The problem at this site is to cover a mixed surface. The target, a tetratricopeptide repeat-containing protein from Fodinibius, presents helices on which hydrophobic side chains lie among glutamines and charged groups, with a loop alongside. A binder must bury the nonpolar patches while accommodating their polar neighbors.

Target sequence: MAVFEQDFLMRQVQYLTQLLQQIIFKKNNNKQSEAIREIENAFQRLTKEQPQKLNELSLEETIALFRHQGDFKSDLALAVADLLIEEAQMLSDKNYSRSQKAYQQALLLFKKTQNTASSAIPVNMEEKISVAENNITNSEQLNLIDQLTDEDG

Starting design, an 84-residue minibinder: QFDFNSPLYSGLDDETKSEFKEAFDAFYNGDFDDEQYEKAKKVQEKVKKQIEESYGKNKEEVRQAFTPFDTQFFVMARYYKKNQ

In silico complex, binder last:
Amino acid sequence: MAVFEQDFLMRQVQYLTQLLQQIIFKKNNNKQSEAIREIENAFQRLTKEQPQKLNELSLEETIALFRHQGDFKSDLALAVADLLIEEAQMLSDKNYSRSQKAYQQALLLFKKTQNTASSAIPVNMEEKISVAENNITNSEQLNLIDQLTDEDG
Amino acid sequence: QFDFNSPLYSGLDDETKSEFKEAFDAFYNGDFDDEQYEKAKKVQEKVKKQIEESYGKNKEEVRQAFTPFDTQFFVMARYYKKNQ
């Protein structure tokens, strides 16, 4: 892998994990609207070459966003999914439809990461999956997520 | 950089914060070898334990506080193993 591409990916992930720390603080300190805007600003960079925002992508399009030359960018997908969970929680009483979509996208990315990670899996992955699954009410979407995250992708 | 002064991390002792920062800096400076990887694994276990002690049985608070460390370690572990 080219050193430049690895460095760029690591910097993206580093930025998102630092952002996550700030988002969690703001979520717990009455700054949820600000946190939601900051998450959406970060997501705009992910979709800047797309006509749609992240929350407007289908589940299939969401997976495709993280594919590069047949490889699934699990590091980036995991960092984005962590932010999606926090966003979904903050939106639950403000915009139910967007909250449900964020939970679905997060679960999709968590399960895809789990099914494609070879020897390293986050210690709390099961808890992340449980939080997302327990908040998704549409069983047809849960079945679709299982289909899209099998080994072949 | 991680903000260890956040109230979310008040349960981590100074040694644990320093050890994780050392592993984090080694990774991003290109100094992440077998020894640093094994140290990072032990530090992550200490972070998880101290966060669990800090928040008790509140699973959601534990999840929130631990997730940034867990994700960062996942990234470091994957890149270390890819470069073996």
């Amino acid at each position: 892998m080219a050193v430049f591409e690895q460095d760029f990916l690591m910097r993206q992930v580093q930025y998102l994990t630092q952002l996550l720390q700030q988002i969690i603080f703001k979520k717990n300190n009455n700054k949820q609207s600000e946190a939601i805007r900051e998450i959406e600003n970060a997501f705009q960079r992910l979709t800047k070459e797309q006509p749609q925002k992240l929350n407007e992508l289908s589940l299939e399009e969401t997976i495709a966003l993280f594919r590069h030359q047949g490889d699934f960018k699990s590091d980036l997908a995991l960092a984005v999914a962590d932010l999606l969970i926090e966003e979904a929680q903050m939106l639950s009483d403000k915009n139910y439809s967007r909250s449900q979509k964020a939970y679905q996208q997060a679960l999709l990315l968590f399960k895809k990461t789990q099914n494609t990670a070879s020897s390293a899996i986050p210690v709390n992955m099961e808890e992340k999956i449980s939080v997302a699954e327990n908040n998704i009410t549409n069983s047809e979407q849960l079945n679709l997520i299982d289909q899209l995250t099998d080994e072949d992708g | 950089q991680f903000d260890f002064n956040s109230p979310l991390y008040s349960g981590l002792d100074d040694e644990t914060k320093s050890e994780f920062k050392e592993a984090f800096d080694a990774f991003y400076n290109g100094d992440f070898d077998d020894e640093q990887y094994e140290k990072a694994k032990k530090v992550q276990e200490k972070v998880k334990k101290q966060i669990e002690e800090s928040y008790g049985k509140n699973k959601e608070e534990v999840r929130q506080a631990f997730t940034p460390f867990d994700t960062q370690f996942f990234v470091m572990a994957r890149y270390y193993k890819k470069n073996q």

All structures and binding changes described here are a computational model's predictions, not experimental observations. The binder meets the target mainly through its third helix and its N-terminal loop, with a smaller contribution from helix 1. Each variant mutates the working design, meaning the best binder so far, and is compared with it.

## Variant 1

Lysine 48 to leucine, in helix 2, comes with lysine 59 to leucine, in helix 3. Lys48 rests against target Val123, while Lys59 only grazes target Glu127. The pair is predicted to destabilize the complex and is dropped. Leu48 hardly reaches Val123 and Leu59 finds no lasting partner, so the added hydrophobic surface apparently goes unused.

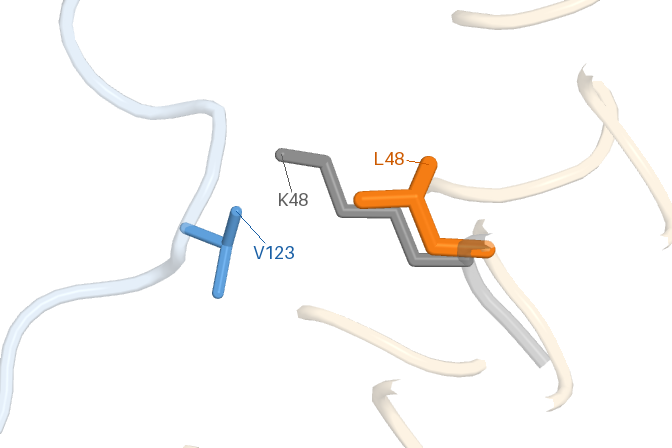
Lysine 48 to leucine near target Val123, with the old side chain gray, the new one orange and the target blue. These views use one predicted model apiece and draw its polar contacts as dashes; the description keeps to bonds found in a majority of the models.

## Variant 2

The mutations are phenylalanine 2 to isoleucine, in the loop, and phenylalanine 27 to leucine, in helix 1. These rings lie against target Gln21 and Met10, respectively. The calculation disfavors the variant. Leu27 still meets Met10, but Ile2 only brushes target Thr17 and Gln21, and binder Tyr28 leaves target Gln14. Smaller side chains may cover this helix less well, though neither mutation is isolated.

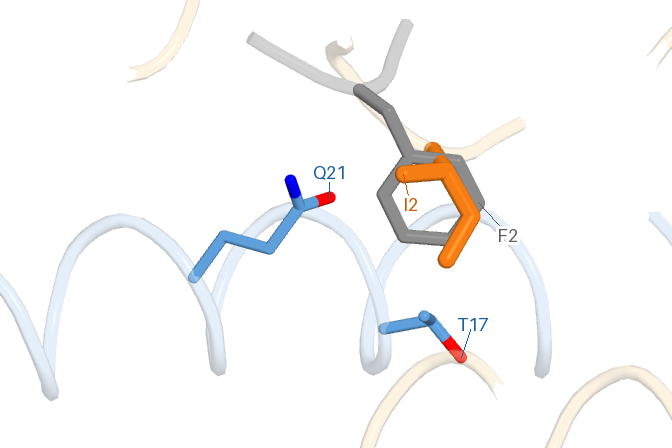
Phenylalanine 2 to isoleucine near target Thr17 and Gln21.

## Variant 3

Helix 3 takes glutamate 60 to aspartate and aspartate 70 to leucine. Glu60 hydrogen-bonds to target Gln89, and Asp70 to the backbone of target Val123 and Asn124. A large destabilization is predicted. The shorter Asp60 has no steady contact, and Leu70 touches Asn124 but cannot hydrogen-bond through its side chain. Losing polar anchors at both positions is the likely cost.

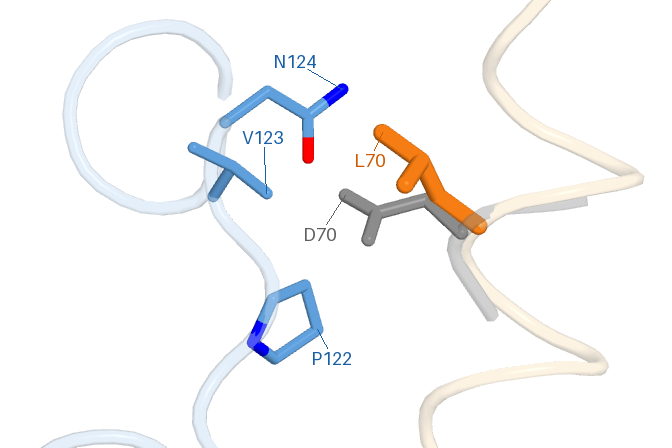
Aspartate 70 to leucine beside target Pro122, Val123 and Asn124.

## Variant 4

Arginine 63 to histidine and glutamine 64 to isoleucine alter neighbors in helix 3. Arg63 forms a salt bridge with target Glu86, although it also sits near the positive target Lys27. Gln64 hydrogen-bonds to that lysine and touches target Ile24. The calculation strongly disfavors the pair. His63 lies against target Glu127 and Lys128, and Ile64 keeps only the Ile24 contact, suggesting that packing does not replace the lost polar interactions.

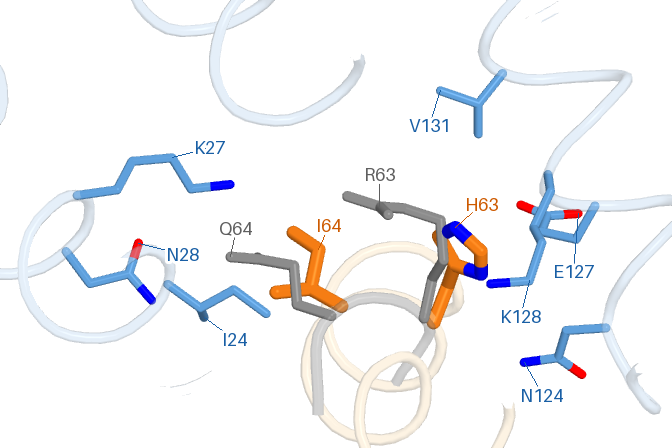
Arginine 63 to histidine and glutamine 64 to isoleucine, with target Ile24, Lys27, Glu127 and Lys128.

## Variant 5

Aspartate 70 to tyrosine accompanies phenylalanine 74 to histidine. Asp70 bonds to the target loop's backbone, while Phe74 fills a pocket lined by target Leu78, Thr113, Ala117 and Ala120, among others. This variant is predicted to destabilize the complex greatly. Tyr70 rests on target Val123 and Asn124 without the backbone bonds, and His74 retains only Leu78. Either loss could be responsible.

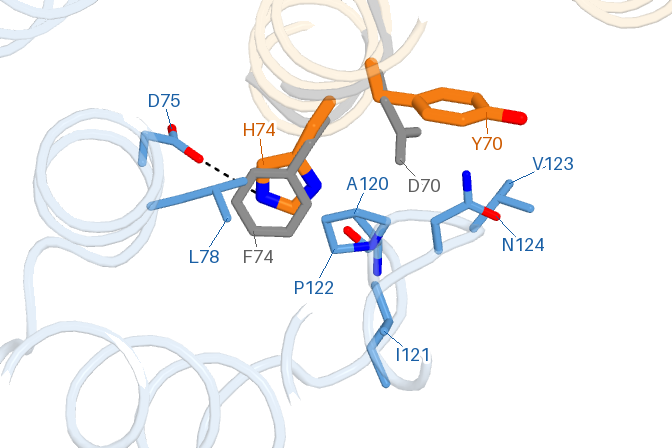
Phenylalanine 74 to histidine and aspartate 70 to tyrosine, with target Leu78, Val123 and Asn124.

## Variant 6

Arginine 63 to methionine replaces the salt-bridge partner of target Glu86, and tyrosine 79 to phenylalanine alters a ring lying on target Gln6 and Met10. The variant is disfavored by the calculation. Phe79 keeps both contacts, and Met63 spreads over target Asn124, Glu127, Lys128 and Val131. However, the salt bridge goes, as do hydrogen bonds from binder Glu60, Gln64 and Thr71, which probably outweighs the new packing.

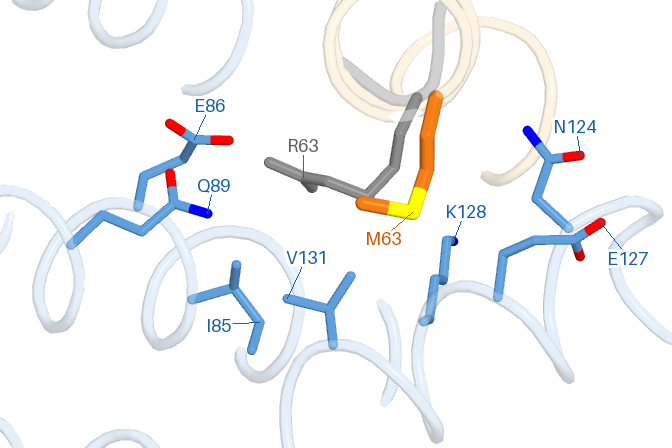
Arginine 63 to methionine among target Glu86, Glu127, Lys128 and Val131.

## Variant 7

Leucine 8 to methionine changes a loop residue resting on target Ile24. Phenylalanine 66 to leucine changes a helix 3 residue against target Val123 and Asn124. The pair is predicted to stabilize the complex, and both mutations enter the working design. Met8 stays on Ile24, while Leu66 has no persistent contact. Binder Phe74 now reaches Val123, and binder Arg78 meets target Ile121. Removing the ring may let helix 3 settle differently, but the contacts offer no clear explanation.

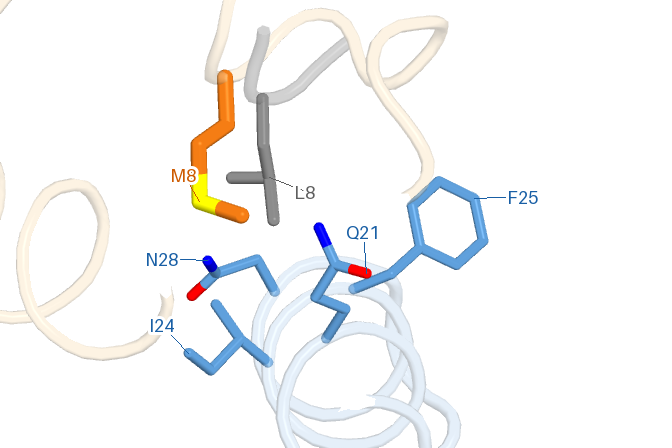
Leucine 8 to methionine near target Gln21, Ile24 and Phe25.

## Variant 8

Serine 6 to leucine, in the loop, is paired with threonine 71 to isoleucine, in helix 3. Ser6 scarcely meets target Phe25. Thr71 touches target Leu78 and hydrogen-bonds to target Asp82 and Lys128. The calculation favors this variant, so both mutations are carried forward. Leu6 covers target Gln21 and Phe25, and Ile71 fits against target Leu78, Ala79 and Asp82. Binder Asp70 gains a salt bridge to Lys128. Greater nonpolar burial, with a new partner for the lysine, plausibly repays the lost hydrogen bonds.

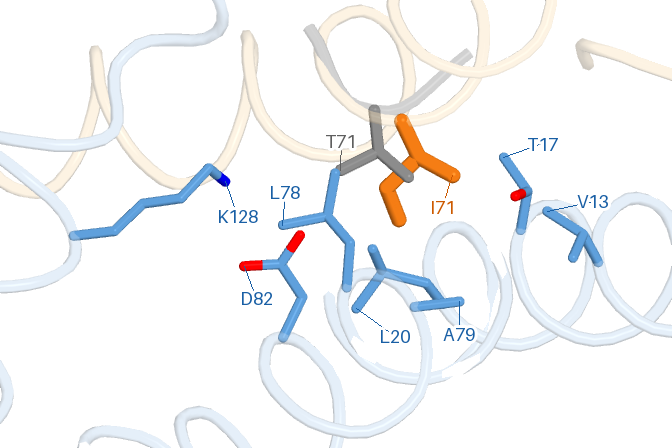
Threonine 71 to isoleucine beside target Leu78, Ala79, Asp82 and Lys128.

## Variant 9

Glutamate 60 to lysine comes with phenylalanine 74 to methionine. Glu60 now pairs with target Lys27 as well as bonding to target Gln89, and Phe74 occupies its pocket. The prediction is a sharp destabilization. Lys60 puts positive charge beside Lys27, and binder Arg63 and Gln64 lose their polar bonds. Met74 keeps some pocket contacts. Charge reversal is a plausible cause, though the methionine may contribute.

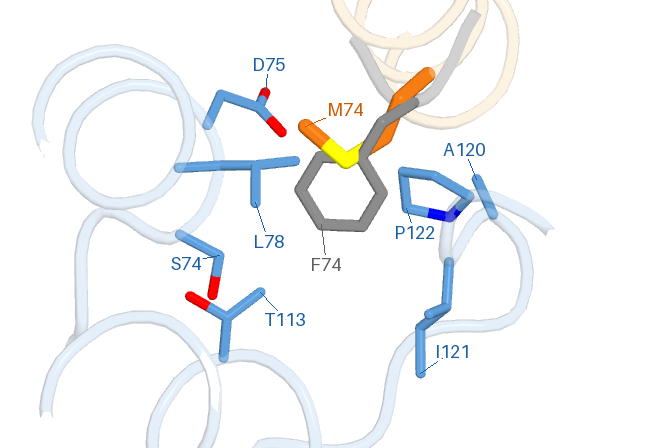
Phenylalanine 74 to methionine among target Asp75, Leu78, Ala120 and Pro122.

## Variant 10

Phenylalanine 74 to histidine, in the pocket, is combined with lysine 82 to arginine, at a position that just grazes target Gln6. Predicted stability is essentially unchanged, and the working design stays. Arg82 remains peripheral, while His74 hydrogen-bonds to target Ser74, Asp75 and the Ala120 backbone. The pocket's polar lining seems to compensate for lost packing. This points toward Tyr70 as the trouble in variant 5, although the backgrounds differ.

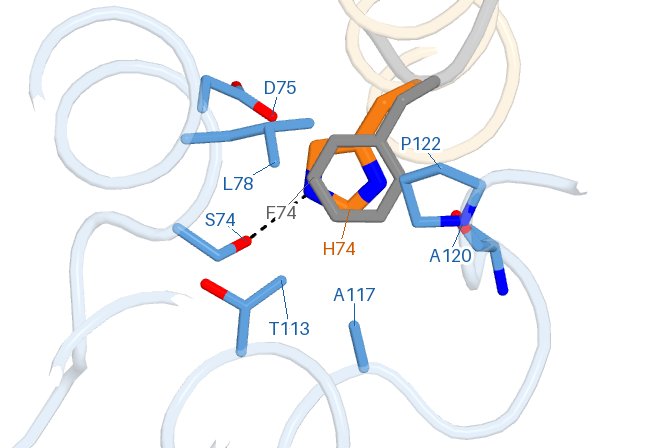
Phenylalanine 74 to histidine with target Ser74, Asp75, Leu78 and Ala120.

## Variant 11

The mutations are leucine 6 to isoleucine and lysine 81 to histidine. Leu6 spans target Gln21 and Phe25, while Lys81, late in helix 3, hydrogen-bonds to the backbone of target Ser119. The calculation disfavors them. Ile6 loses Phe25, perhaps because it branches closer to the backbone, and His81 trades the hydrogen bond for contact with target Ala120 and Ile121. Binder Asp70 also loses its salt bridge, so several causes are possible.

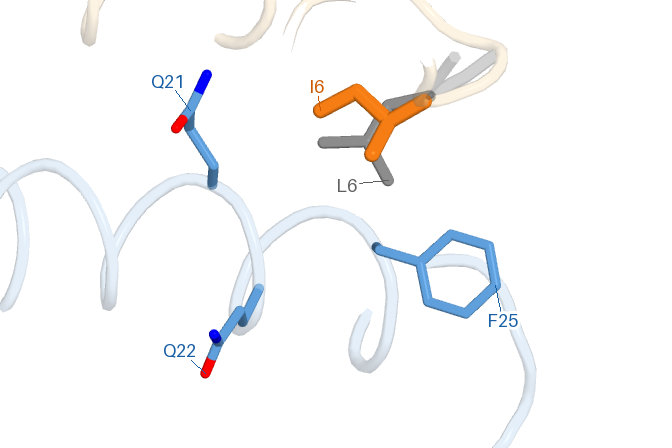
Leucine 6 to isoleucine near target Gln21 and Phe25.

## Variant 12

Aspartate 3 to leucine changes a loop residue whose backbone bonds to target Gln21. Alanine 77 to valine enlarges a helix 3 contact with target Ile121. The calculation is roughly indifferent, and neither is kept. Leu3 preserves the backbone bond and lies along target Gln18, Gln21 and Gln22, while Val77 meets target Pro122. Covering glutamines may gain little, or the loss of binder Asp70's salt bridge may offset it.

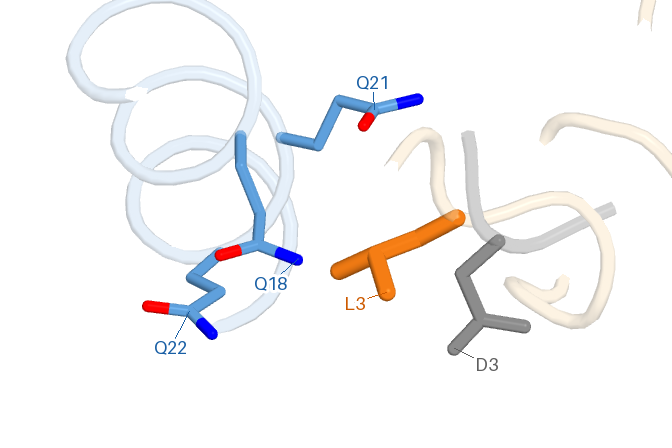
Aspartate 3 to leucine beside target Gln18, Gln21 and Gln22.

## Variant 13

Phenylalanine 27 to tyrosine adds a hydroxyl to the ring on target Met10. Isoleucine 71 to alanine trims the side chain against target Leu78, Ala79 and Asp82. Together they are predicted to destabilize the complex. Tyr27 still meets Met10, but Ala71 hardly reaches the target, and binder Asp70 parts from target Lys128. An underfilled space at position 71 is the likeliest reason, though Tyr27 may share the cost.

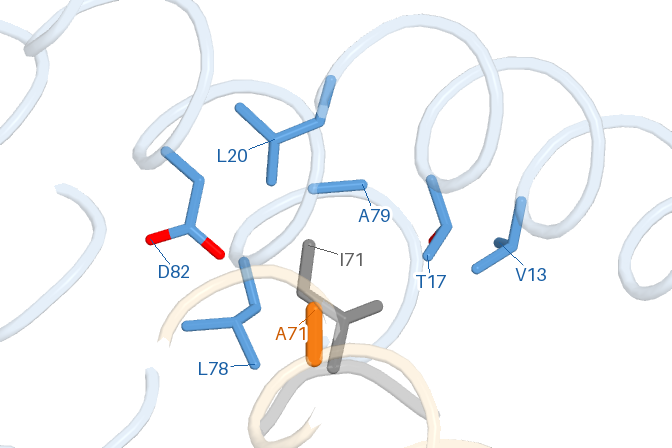
Isoleucine 71 to alanine near target Thr17, Leu78 and Asp82.

## Variant 14

Tyrosine 28 to asparagine, in helix 1, joins proline 68 to leucine, in helix 3. Tyr28 lies on target Gln14, and Pro68 nestles against target Leu20, Gln21 and Ile24. The variant is heavily disfavored by the calculation. Asn28 has no steady partner. Leu68 keeps the proline's neighbors, but binder Phe2 and Asp3 lose Gln21, and binder Leu6 loses target Phe25. The larger residue may crowd out the binder's own loop.

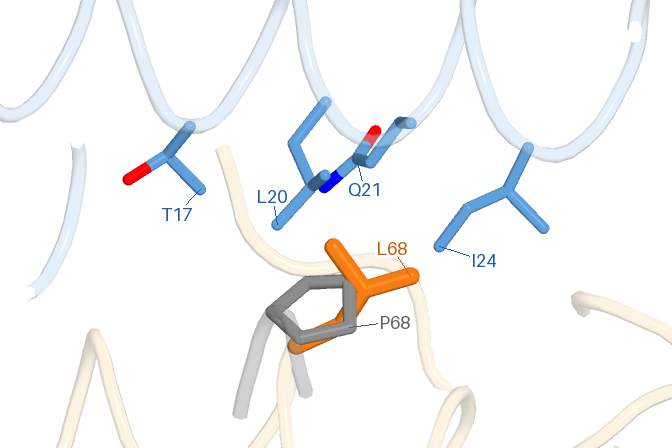
Proline 68 to leucine against target Leu20, Gln21 and Ile24.

## Variant 15

Glutamine 1 to serine is paired with valine 75 to alanine. Gln1 bonds through its backbone to target Gln18, and Val75, in helix 3, touches target Val13 and Asp75. Little change in stability is predicted, and the working design stands. Ser1 keeps the bond, which needs no particular side chain. Ala75 makes only faint contact, suggesting that the valine contributes modestly.

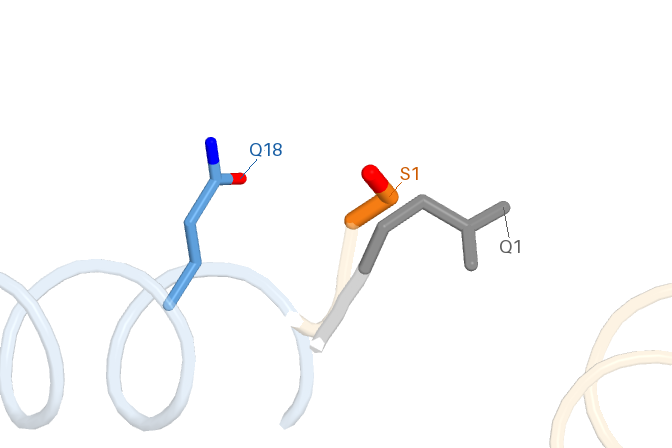
Glutamine 1 to serine beside target Gln18.

## Variant 16

Phenylalanine 2 to isoleucine comes with phenylalanine 24 to glutamate. Phe2 lies on target Thr17 and Gln21, while Phe24, in helix 1, only skims target Gln14. The calculation rates the pair about level with the working design, which is retained. Ile2 makes slight contact and Glu24 none that lasts, while binder Tyr28 gains a hydrogen bond to Gln14. Both rings seem dispensable here, which casts suspicion on Leu27 in variant 2.

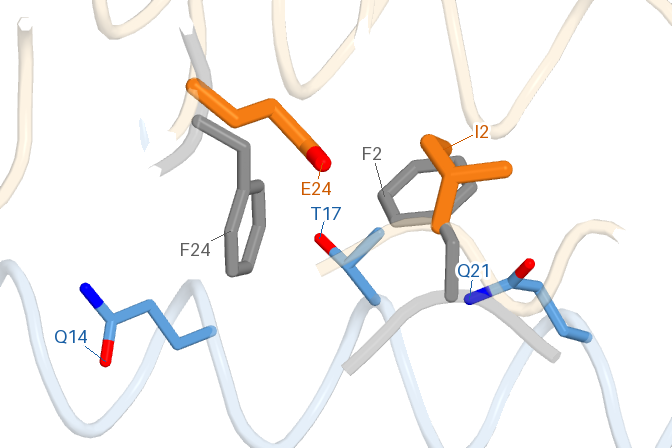
Phenylalanine 2 to isoleucine and phenylalanine 24 to glutamate, with target Gln14, Thr17 and Gln21.

## Variant 17

Leucine 6 to histidine alters the contact with target Gln21 and Phe25, and lysine 41 to valine shortens a helix 2 residue lying on target Ile121. Destabilization is predicted. His6 keeps both neighbors and adds a hydrogen bond to the Gln21 backbone, but Val41 loses contact and binder Asp70 loses its salt bridge. These losses, or a more polar ring against Phe25, may outweigh the new bond.

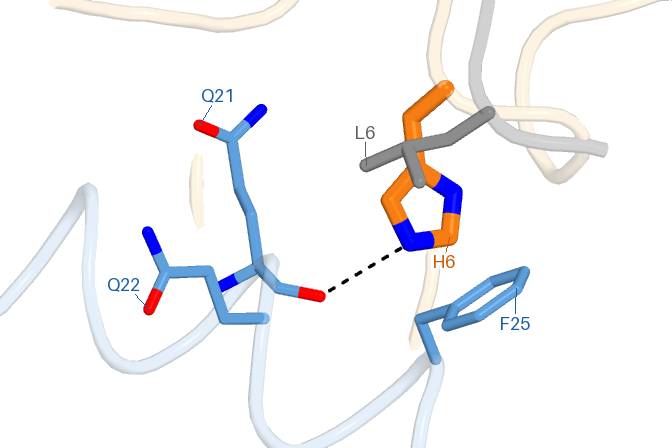
Leucine 6 to histidine with target Gln21 and Phe25.

## Variant 18

Proline 7 to isoleucine replaces a loop residue resting on target Phe25, and phenylalanine 24 to histidine alters the light contact with target Gln14. The calculation strongly disfavors the combination. His24 hydrogen-bonds to Gln14, but Ile7 has no stable contact, binder Met8 leaves target Ile24, and binder Asp3 loses its backbone bond. Since position 24 tolerates glutamate, the likelier cause is losing a proline that shapes the loop.

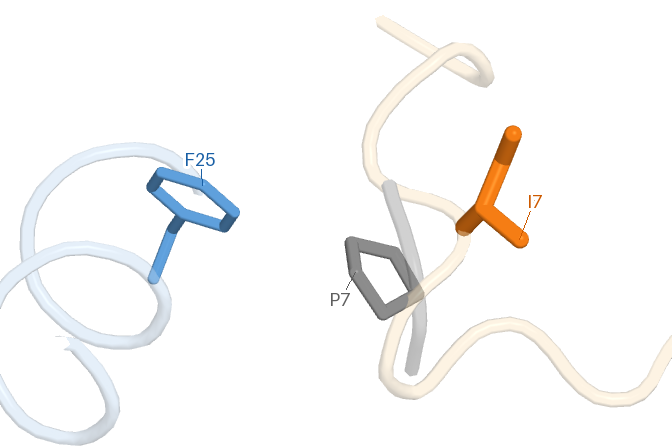
Proline 7 to isoleucine near target Phe25.

## Variant 19

Tyrosine 28 to leucine, at the contact with target Gln14, accompanies proline 68 to leucine, against target Leu20, Gln21 and Ile24. The complex is predicted to be greatly destabilized. Leu28 shifts to target Met10 and Leu68 keeps its neighbors, but binder Phe2, Asp3 and Leu6 lose the same contacts as in variant 14. The repetition implicates Leu68, although both variants also remove Tyr28.

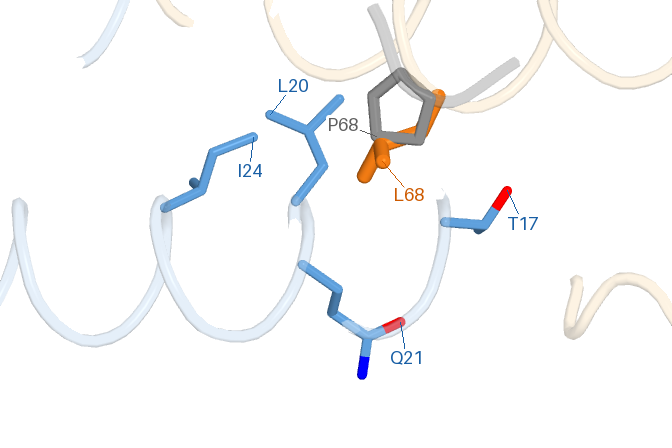
Proline 68 to leucine with target Thr17, Leu20, Gln21 and Ile24.

## What the target wants

The best design is variant 8, which carries Leu6, Met8, Leu66 and Ile71. The calculation favors it over the starting design and models its interface with confidence.

Final sequence: QFDFNLPMYSGLDDETKSEFKEAFDAFYNGDFDDEQYEKAKKVQEKVKKQIEESYGKNKEEVRQALTPFDIQFFVMARYYKKNQ

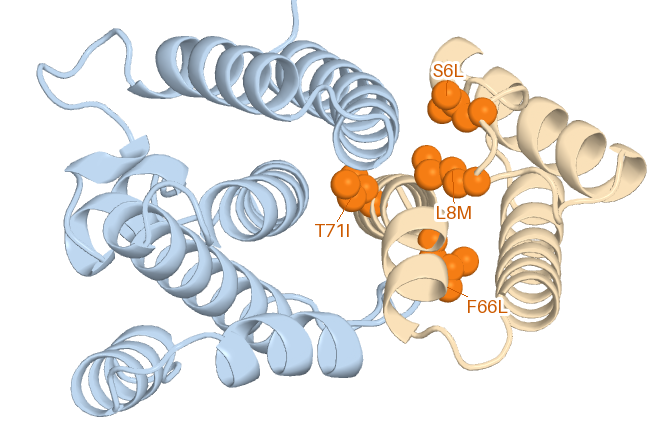
The final complex, with the target pale blue, the binder pale orange and side chains that differ from the start as orange spheres.

Because mutations come in pairs, the preferences at single positions are inferences. In helix 3, the predictions favor a substantial hydrophobic residue at binder position 71, against target Leu78 and Ala79, and a compact proline at 68. Position 74 suits a ring, either phenylalanine or a histidine that can hydrogen-bond within the pocket. In the loop, they favor Leu6 and Pro7 over target Phe25 and Met8 on target Ile24. In helix 1, Phe27 and Tyr28 are best retained, on target Met10 and Gln14.

Around this packing, the predictions favor matched polar groups: binder Glu60 and Gln64 toward target Lys27, binder Arg63 toward target Glu86, and binder Asp70 beside the target loop and Lys128. Binder positions 1, 2, 3, 24, 75, 77 and 82 appear more forgiving. The changes to avoid are hydrophobic replacements for those polar anchors, positive charge at 60, a small side chain at 71, and the loss of the proline at 7 or 68.